The target is an MGMT family protein from Gammaproteobacteria.

Target sequence: MYINKPNTYENKRNAQRQRTISNSDKNSHSLASAVFLCVNQIPRGKVASYGDVARLAGSPRSARQVGRVLSQLPTGTKIPWHRVINARGELSFPKNSLKYKEQKQRLESEGVSFNNHKIPLRHFRWRGL

Starting binder: SEEEEMRRKKQRVLKRLVVMAESGATLEEVKRFIREQKEKNGFSEEYAKERIENMKDFLELLELMRKQAQ

Folding the sequences together gives this model.
């Protein structure tokens, strides 16, 4: 049985385009999107702290929010969330967690080394734009 | 300083790119905007190329997130 709503599908697409162009939201700056763009700039083999990302995204006081935003990334993303670490050079997940192991493995595959659970920031910290 | 002014220009462009992408801009519209901003603000060719590649990845992320919300 065919659902007789072809106008509904076209109207949804048109409404989505019109909504994304219109009103006060077109002037808002999404922290999440700025964070994703900044994180995507971190080169392979380098790392940045949550605070580094917050500053580059134009919201220097928002390091905690950077962590929340990165947790929203979907499985399979190309955005290199694994390159974001805390200010002490440590991964933020529990050491026995699957996320800790995944992040560590990705970083090691890029040539990043760990010394007693810390990344030597002198060698691996990205200096930014 | 000149370095601080250039950094502010780059941050302003970043904010505009976010708004464009969330408003449904196509990659071609984004490329055109970046080229205009390169000329207007004196950005290097390398910076402009990096911004275009970064925006390709971001638009792909937005599409992936839209698919996974279905």
């Amino acid at each position: 049985m065919y659902i007789n709503k072809p106008n509904t599908y076209e109207n949804k697409r048109n409404a989505q385009r019109q909504r994304t162009i219109s009103n006060s939201d077109k002037n808002s700056h999404s922290l999440a999107s700025a964070v994703f763009l900044c994180v995507n700039q971190i080169p392979r083999g380098k790392v940045a702290s949550y605070g580094d990302v917050a500053r580059l995204a134009g919201s220097p006081r928002s390091a905690r929010q950077v962590g929340r935003v990165l947790s929203q990334l979907p499985t399979g993303t190309k955005i290199p969330w694994h390159r974001v670490i805390n200010a002490r050079g440590e991964l933020s997940f529990p050491k026995n967690s699957l996320k800790y192991k995944e992040q560590k493995q990705r970083l090691e595959s890029e040539g990043v080394s760990f010394n007693n659970h810390k990344i030597p920031l002198r060698h691996f910290r990205w200096r930014g734009l | 300083s000149e370095e601080e002014e250039m950094r502010r220009k780059k941050q302003r462009v970043l904010k505009r790119l976010v708004v464009m992408a969330e408003s449904g801009a196509t990659l071609e519209e984004v490329k055109r905007f970046i080229r205009e901003q390169k000329e207007k603000n004196g950005f290097s060719e390398e910076y402009a190329k990096e911004r275009i590649e970064n925006m390709k990845d971001f638009l792909e992320l937005l599409e992936l997130m839209r698919k996974q919300a279905q």

Every structure and outcome here is a computed prediction that has not been tested by experiment.

Problem: True or false: the binder mutant F58L would outperform the starting design in predicted binding.

Solution: True, by a wide margin, and it becomes the current lead. Leucine on helix 3 lies against target S33, F36 and L37, just as phenylalanine did, while binder Q11 gains a hydrogen bond to the backbone of target L56. The smaller hydrophobic side chain may let the binder seat better.

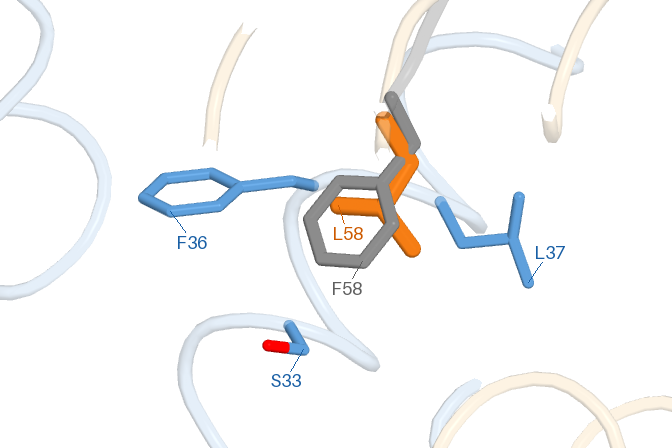
F58L beside target S33, F36 and L37, with the old side chain gray, the new one orange and target residues blue. These views use one predicted model apiece and draw its polar contacts as dashes; a bond that most other predictions lack is treated as absent in the text.

Problem: What would you expect M65I to do to binding strength, if anything?

Solution: Probably weaken it, so the lead stands. Both side chains reach from helix 3 to target F36, and the contacts alone do not explain the loss. Branched isoleucine may adapt to the ring less well than flexible methionine.

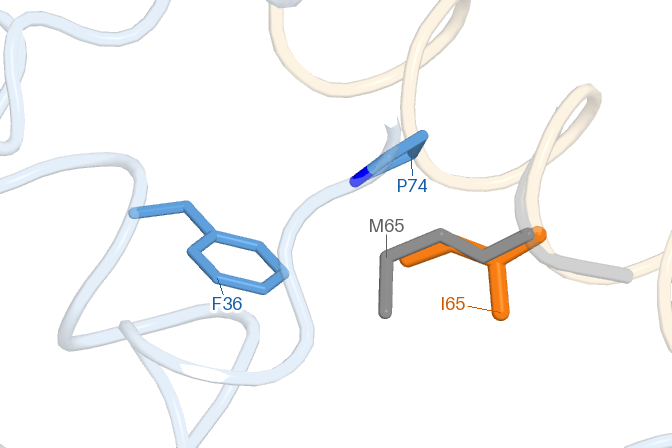
M65I with target F36 and P74, the old binder laid onto the new pose.

Problem: Does N54Q strengthen or weaken the complex?

Solution: It is predicted to strengthen it, and joins F58L in the current lead. Asparagine on helix 3 hydrogen-bonded to target N40. Glutamine gives up that bond but rests against both N40 and Q41, while binder L58 loses touch with target L37. The longer reach may suit this polar patch.

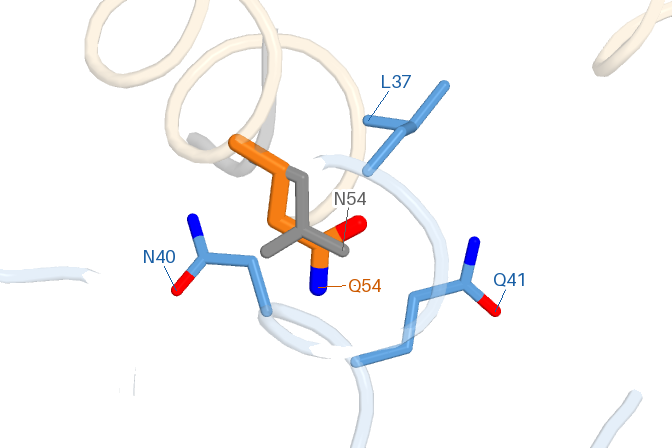
N54Q with target L37, N40 and Q41.

Problem: Say we engineer E60R into the binder. Gain, loss, or no real change?

Solution: A large predicted loss, and the edit is dropped. Neither residue at this helix 3 position holds a steady target contact. Binder D57 loses its hydrogen bond to target N40, although binder Q54 gains one to the N40 backbone and L58 regains target L37. In the starting design, E60 formed a salt bridge with target K78, so a positive charge may be unwelcome near that lysine.

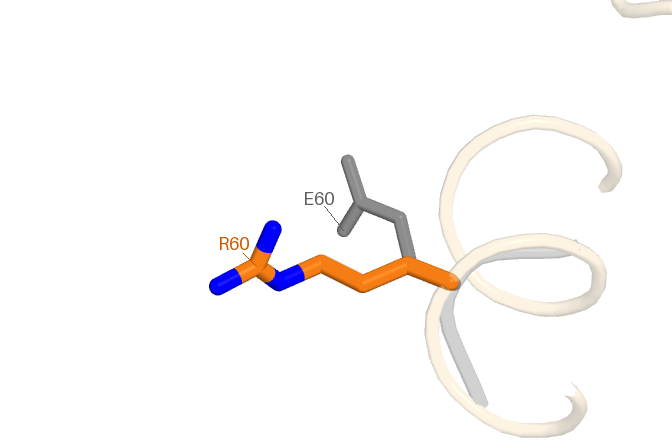
E60R, the old binder laid onto the new pose, with no target residue close enough to draw.

Problem: Up, down, or flat: how does E22Q affect binding?

Solution: Sharply down in the prediction, so the lead is unchanged. Glutamate on helix 1 hydrogen-bonds to target S30 and S33, whereas glutamine engages only S30. The pose shifts, and binder Q11 loses its bond to target L56. A charged carboxylate probably holds the serine hydroxyls better than a neutral amide does.

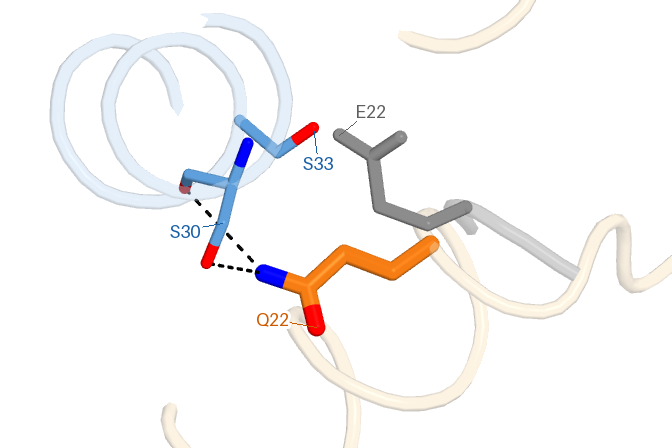
E22Q with target S30 and S33.

Problem: Is the binder worse after Q11F than the current lead is?

Solution: No, it is predicted to bind about the same, and Q11 stays. Glutamine on helix 1 bonds to the backbone of target L56 and leans on L129. Phenylalanine instead lies against target G58, and binder L14 picks up target C38. The new packing may offset the lost bond.

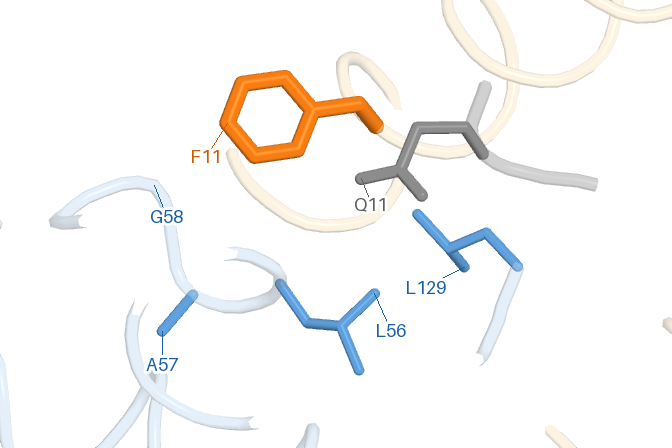
Q11F with target L56, A57, G58 and L129.

Problem: True or false: the mutant with Q54S and L58M would outperform the current lead.

Solution: False, it is predicted to fall far behind and is discarded. On helix 3, serine hydrogen-bonds to target N40 but lacks glutamine's packing on N40 and Q41. Methionine keeps target S33 and F36 and adds L37. Shortening position 54 may be costly, but the two effects cannot be separated.

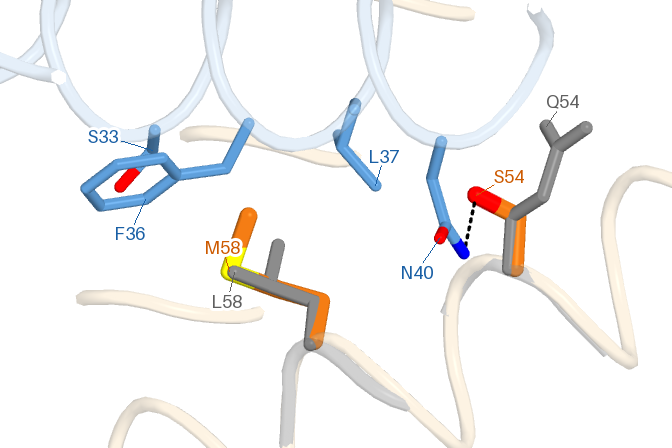
Q54S and L58M with target S33, F36, L37 and N40, the old binder laid onto the new pose.

Problem: What would you expect L62M with L64P to do to binding?

Solution: Probably weaken it greatly, and neither edit is kept. In the lead, binder L62 only grazes target S33, and L64 rests on target P74. The mutant cannot be placed reliably on the target. Proline may disrupt helix 3 by breaking its backbone hydrogen bonding, though neither edit is tested alone.

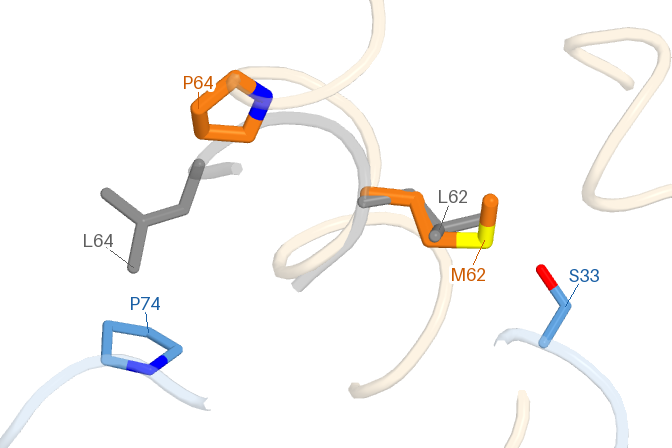
L62M and L64P with target S33 and P74, the mutant laid onto the earlier design's pose.

Problem: Does M65I strengthen or weaken the complex now that the lead carries Q54?

Solution: It weakens the modelled complex again, so M65 remains. Methionine lies against target F36, while isoleucine now scarcely reaches it. Both results fit a preference for a longer, unbranched side chain.

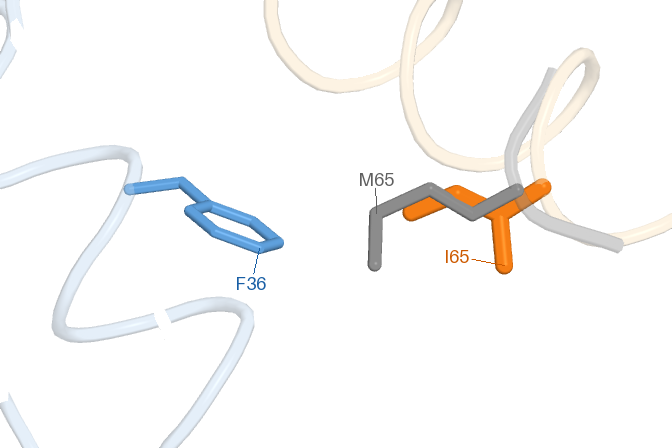
M65I with target F36, the old binder laid onto the new pose.

Problem: Say we introduce L61V. Gain, loss, or no real change?

Solution: A large predicted loss, so the lead holds. Leucine on helix 3 nestles among target F36, L73, P74 and I79, while valine reaches only F36 and I79. Binder Q11 also loses its bond to target L56. Valine seems too short to fill this hydrophobic pocket.

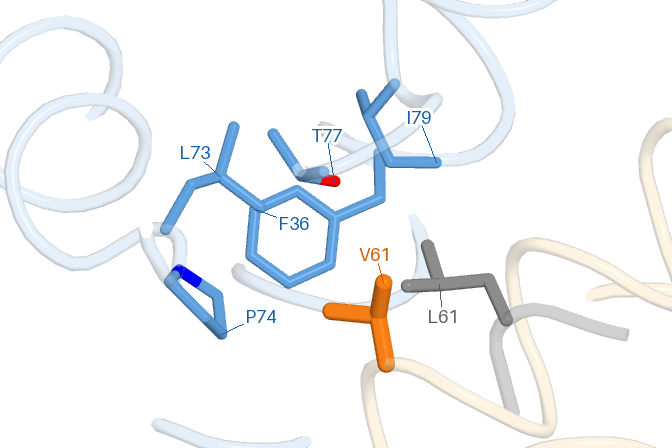
L61V with target F36, L73, P74, T77 and I79.

Problem: Up, down, or flat: how does Q11L with L62F affect binding?

Solution: Far down, as modelled, and the pair is dropped. L11 only brushes target L56 and G58, without glutamine's backbone bond or L129 contact. F62 presses on target S33, which binder L58 no longer touches, and binder K15 and A18's position, still valine here, meet target H29. The ring may crowd its neighbour, but either edit could contribute.

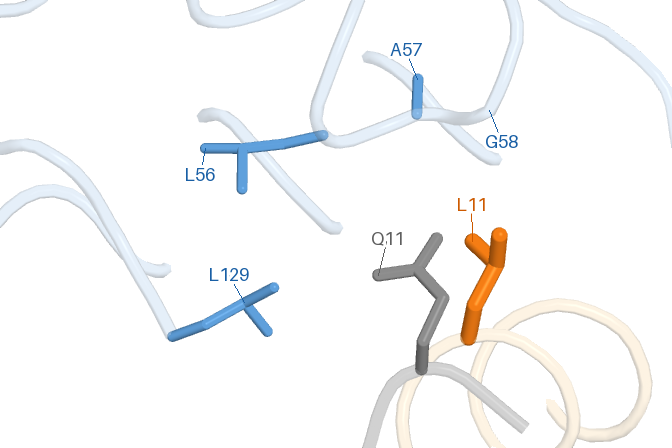
Q11L with target L56, A57, G58 and L129.

Problem: Is the binder worse after K10R and R51K than the current lead is?

Solution: Yes, it is predicted to bind much worse, and neither edit stays. On helix 1, R10 turns a glancing contact with target L129 into packing and a backbone hydrogen bond. On helix 3, K51 keeps target Q41 and adds a hydrogen bond to it. Binder D57 also gains a salt bridge with target K78. These contacts do not explain the loss.

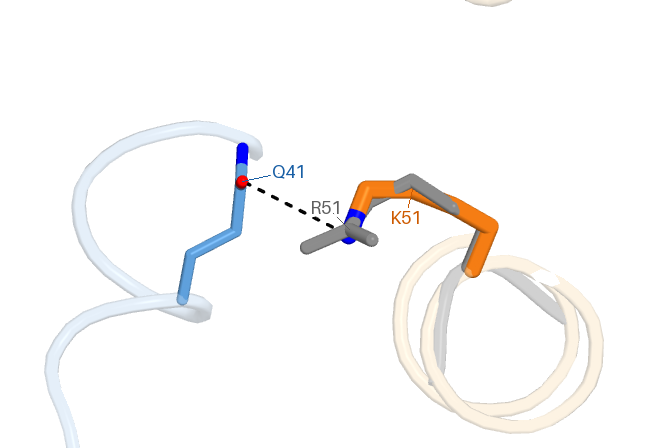
R51K with target Q41, the old binder laid onto the new pose.

Problem: True or false: the mutant with L17F and L58A would outperform the current lead.

Solution: False, it is predicted to do far worse and is set aside. In the lead, L17 on helix 1 skims target L37, and L58 covers target S33 and F36. No dependable pose emerges for the mutant. Alanine may leave a hollow in the interface, though the added ring could also be responsible.

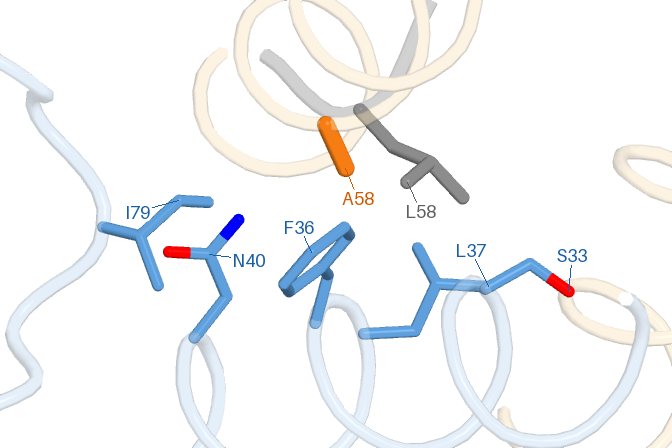
L58A with target S33, F36, L37, N40 and I79.

Problem: What would you expect V18A with D57E to do to binding?

Solution: Probably strengthen it, and both edits enter the current lead. Alanine on helix 1 keeps valine's contacts with target S33 and A34. On helix 3, E57 loses aspartate's hydrogen bond to target N40 and only brushes N40 and K78, while binder Q54 leaves target Q41. Binder K10 gains target L129, Q11 bonds to the backbone of target R55, and L14 gains target A34. Helix 1 may settle closer with alanine, but credit belongs to the pair.

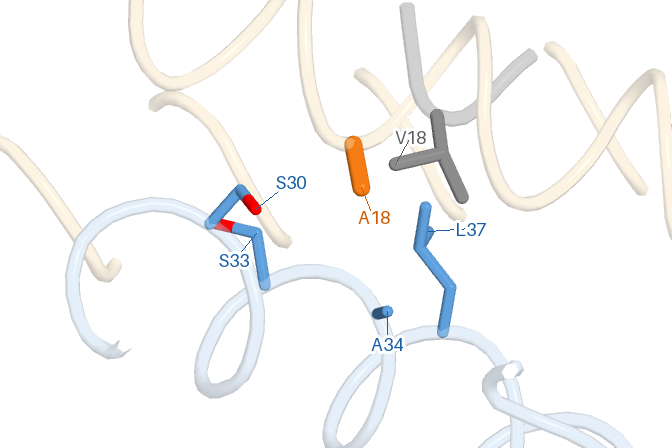
V18A with target S30, S33, A34 and L37.

Problem: Does Q11L alone strengthen or weaken the complex?

Solution: It is predicted to weaken it, so Q11 stays. Leucine packs against target L56 and L129 but cannot make glutamine's bonds to the R55 and L56 backbone. Binder K10 and R51 also lose target L129 and Q41, respectively. Since phenylalanine was tolerated in an earlier lead, the bonds may be replaceable, with leucine offering too little in return.

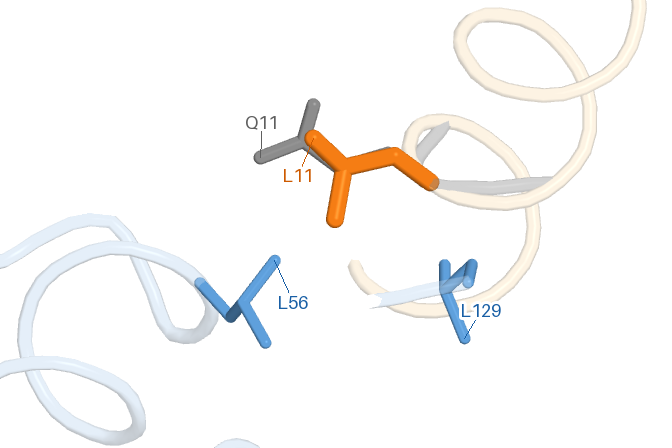
Q11L with target L56 and L129, the old binder laid onto the new pose.

Problem: Say we engineer in E22D. Gain, loss, or no real change?

Solution: No real change is predicted, and the lead keeps E22. Glutamate lies along target H29, S30 and S33 and hydrogen-bonds to S33. Aspartate loses the packing but bonds to both serines. Taken with E22Q, this suggests that charge matters more than length.

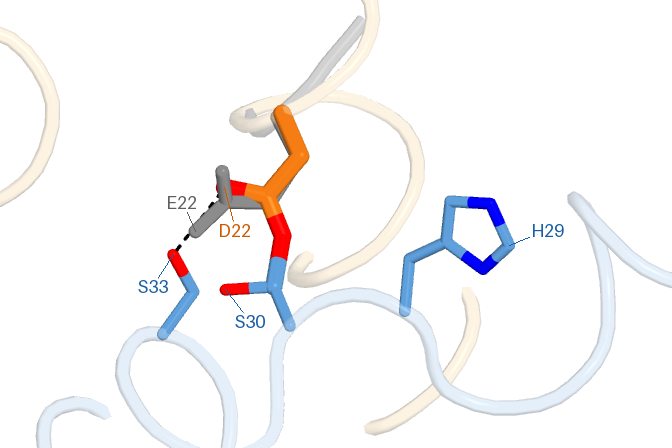
E22D with target H29, S30 and S33.

Problem: Up, down, or flat: how does L61V affect binding in the lead carrying A18 and E57?

Solution: Steeply down again in the prediction, so L61 stays. Valine keeps target F36, P74 and I79 but misses L73. Binder Q11 loses its backbone bonds and L14 loses target A34, suggesting that an underfilled pocket also unsettles helix 1.

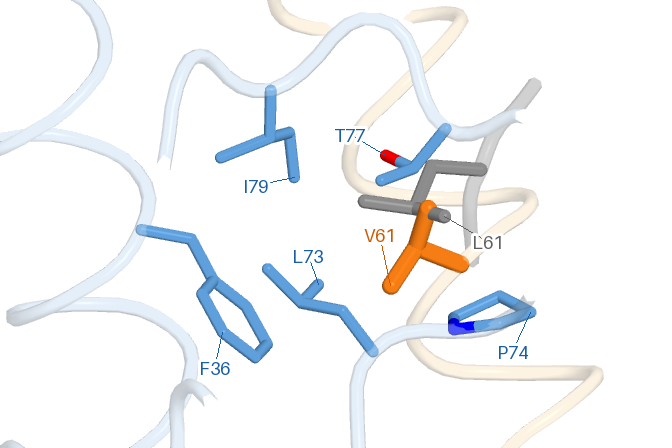
L61V with target F36, L73, P74, T77 and I79.

The best design overall carries V18A, N54Q, D57E and F58L. It is predicted to bind far better than the starting design, with a confidently modelled interface.

Final binder: SEEEEMRRKKQRVLKRLAVMAESGATLEEVKRFIREQKEKNGFSEEYAKERIEQMKELLELLELMRKQAQ

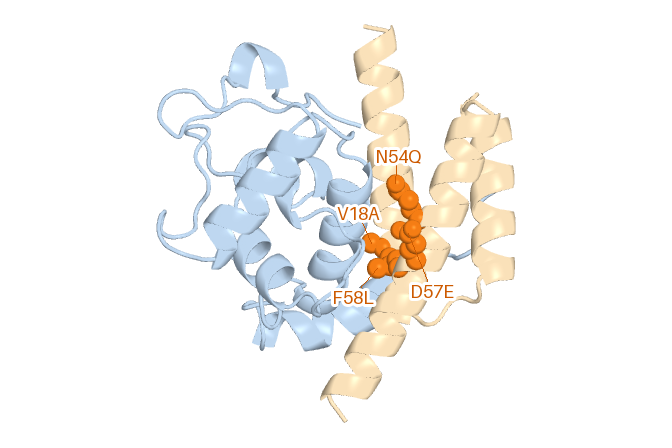
The final complex, with the target pale blue, the binder pale orange and the side chains that differ from the start as orange spheres.

The predictions favor well-fitted hydrophobic side chains on binder helix 3: leucine at 58 against target S33, F36 and L37, leucine at 61 among target F36, L73, P74 and I79, and methionine at 65 beside target F36. Binder M55 and L64 extend this surface over target L37 and P74, and glutamine at 54 suits target N40.

On helix 1, they favor an acidic residue at 22 for the target's serines, and glutamine at 11 for the backbone of target R55 and L56, though phenylalanine was tolerated there. Binder L14 covers target A34, L37, C38 and L129, and alanine at 18 fits against target S33 and A34, with support only in combination with E57.

They argue against glutamine at 22, leucine at 11, phenylalanine at 58, arginine at 60, valine at 61, isoleucine at 65 and, less certainly, proline within helix 3. Extra hydrogen bonds alone do not ensure better predicted binding.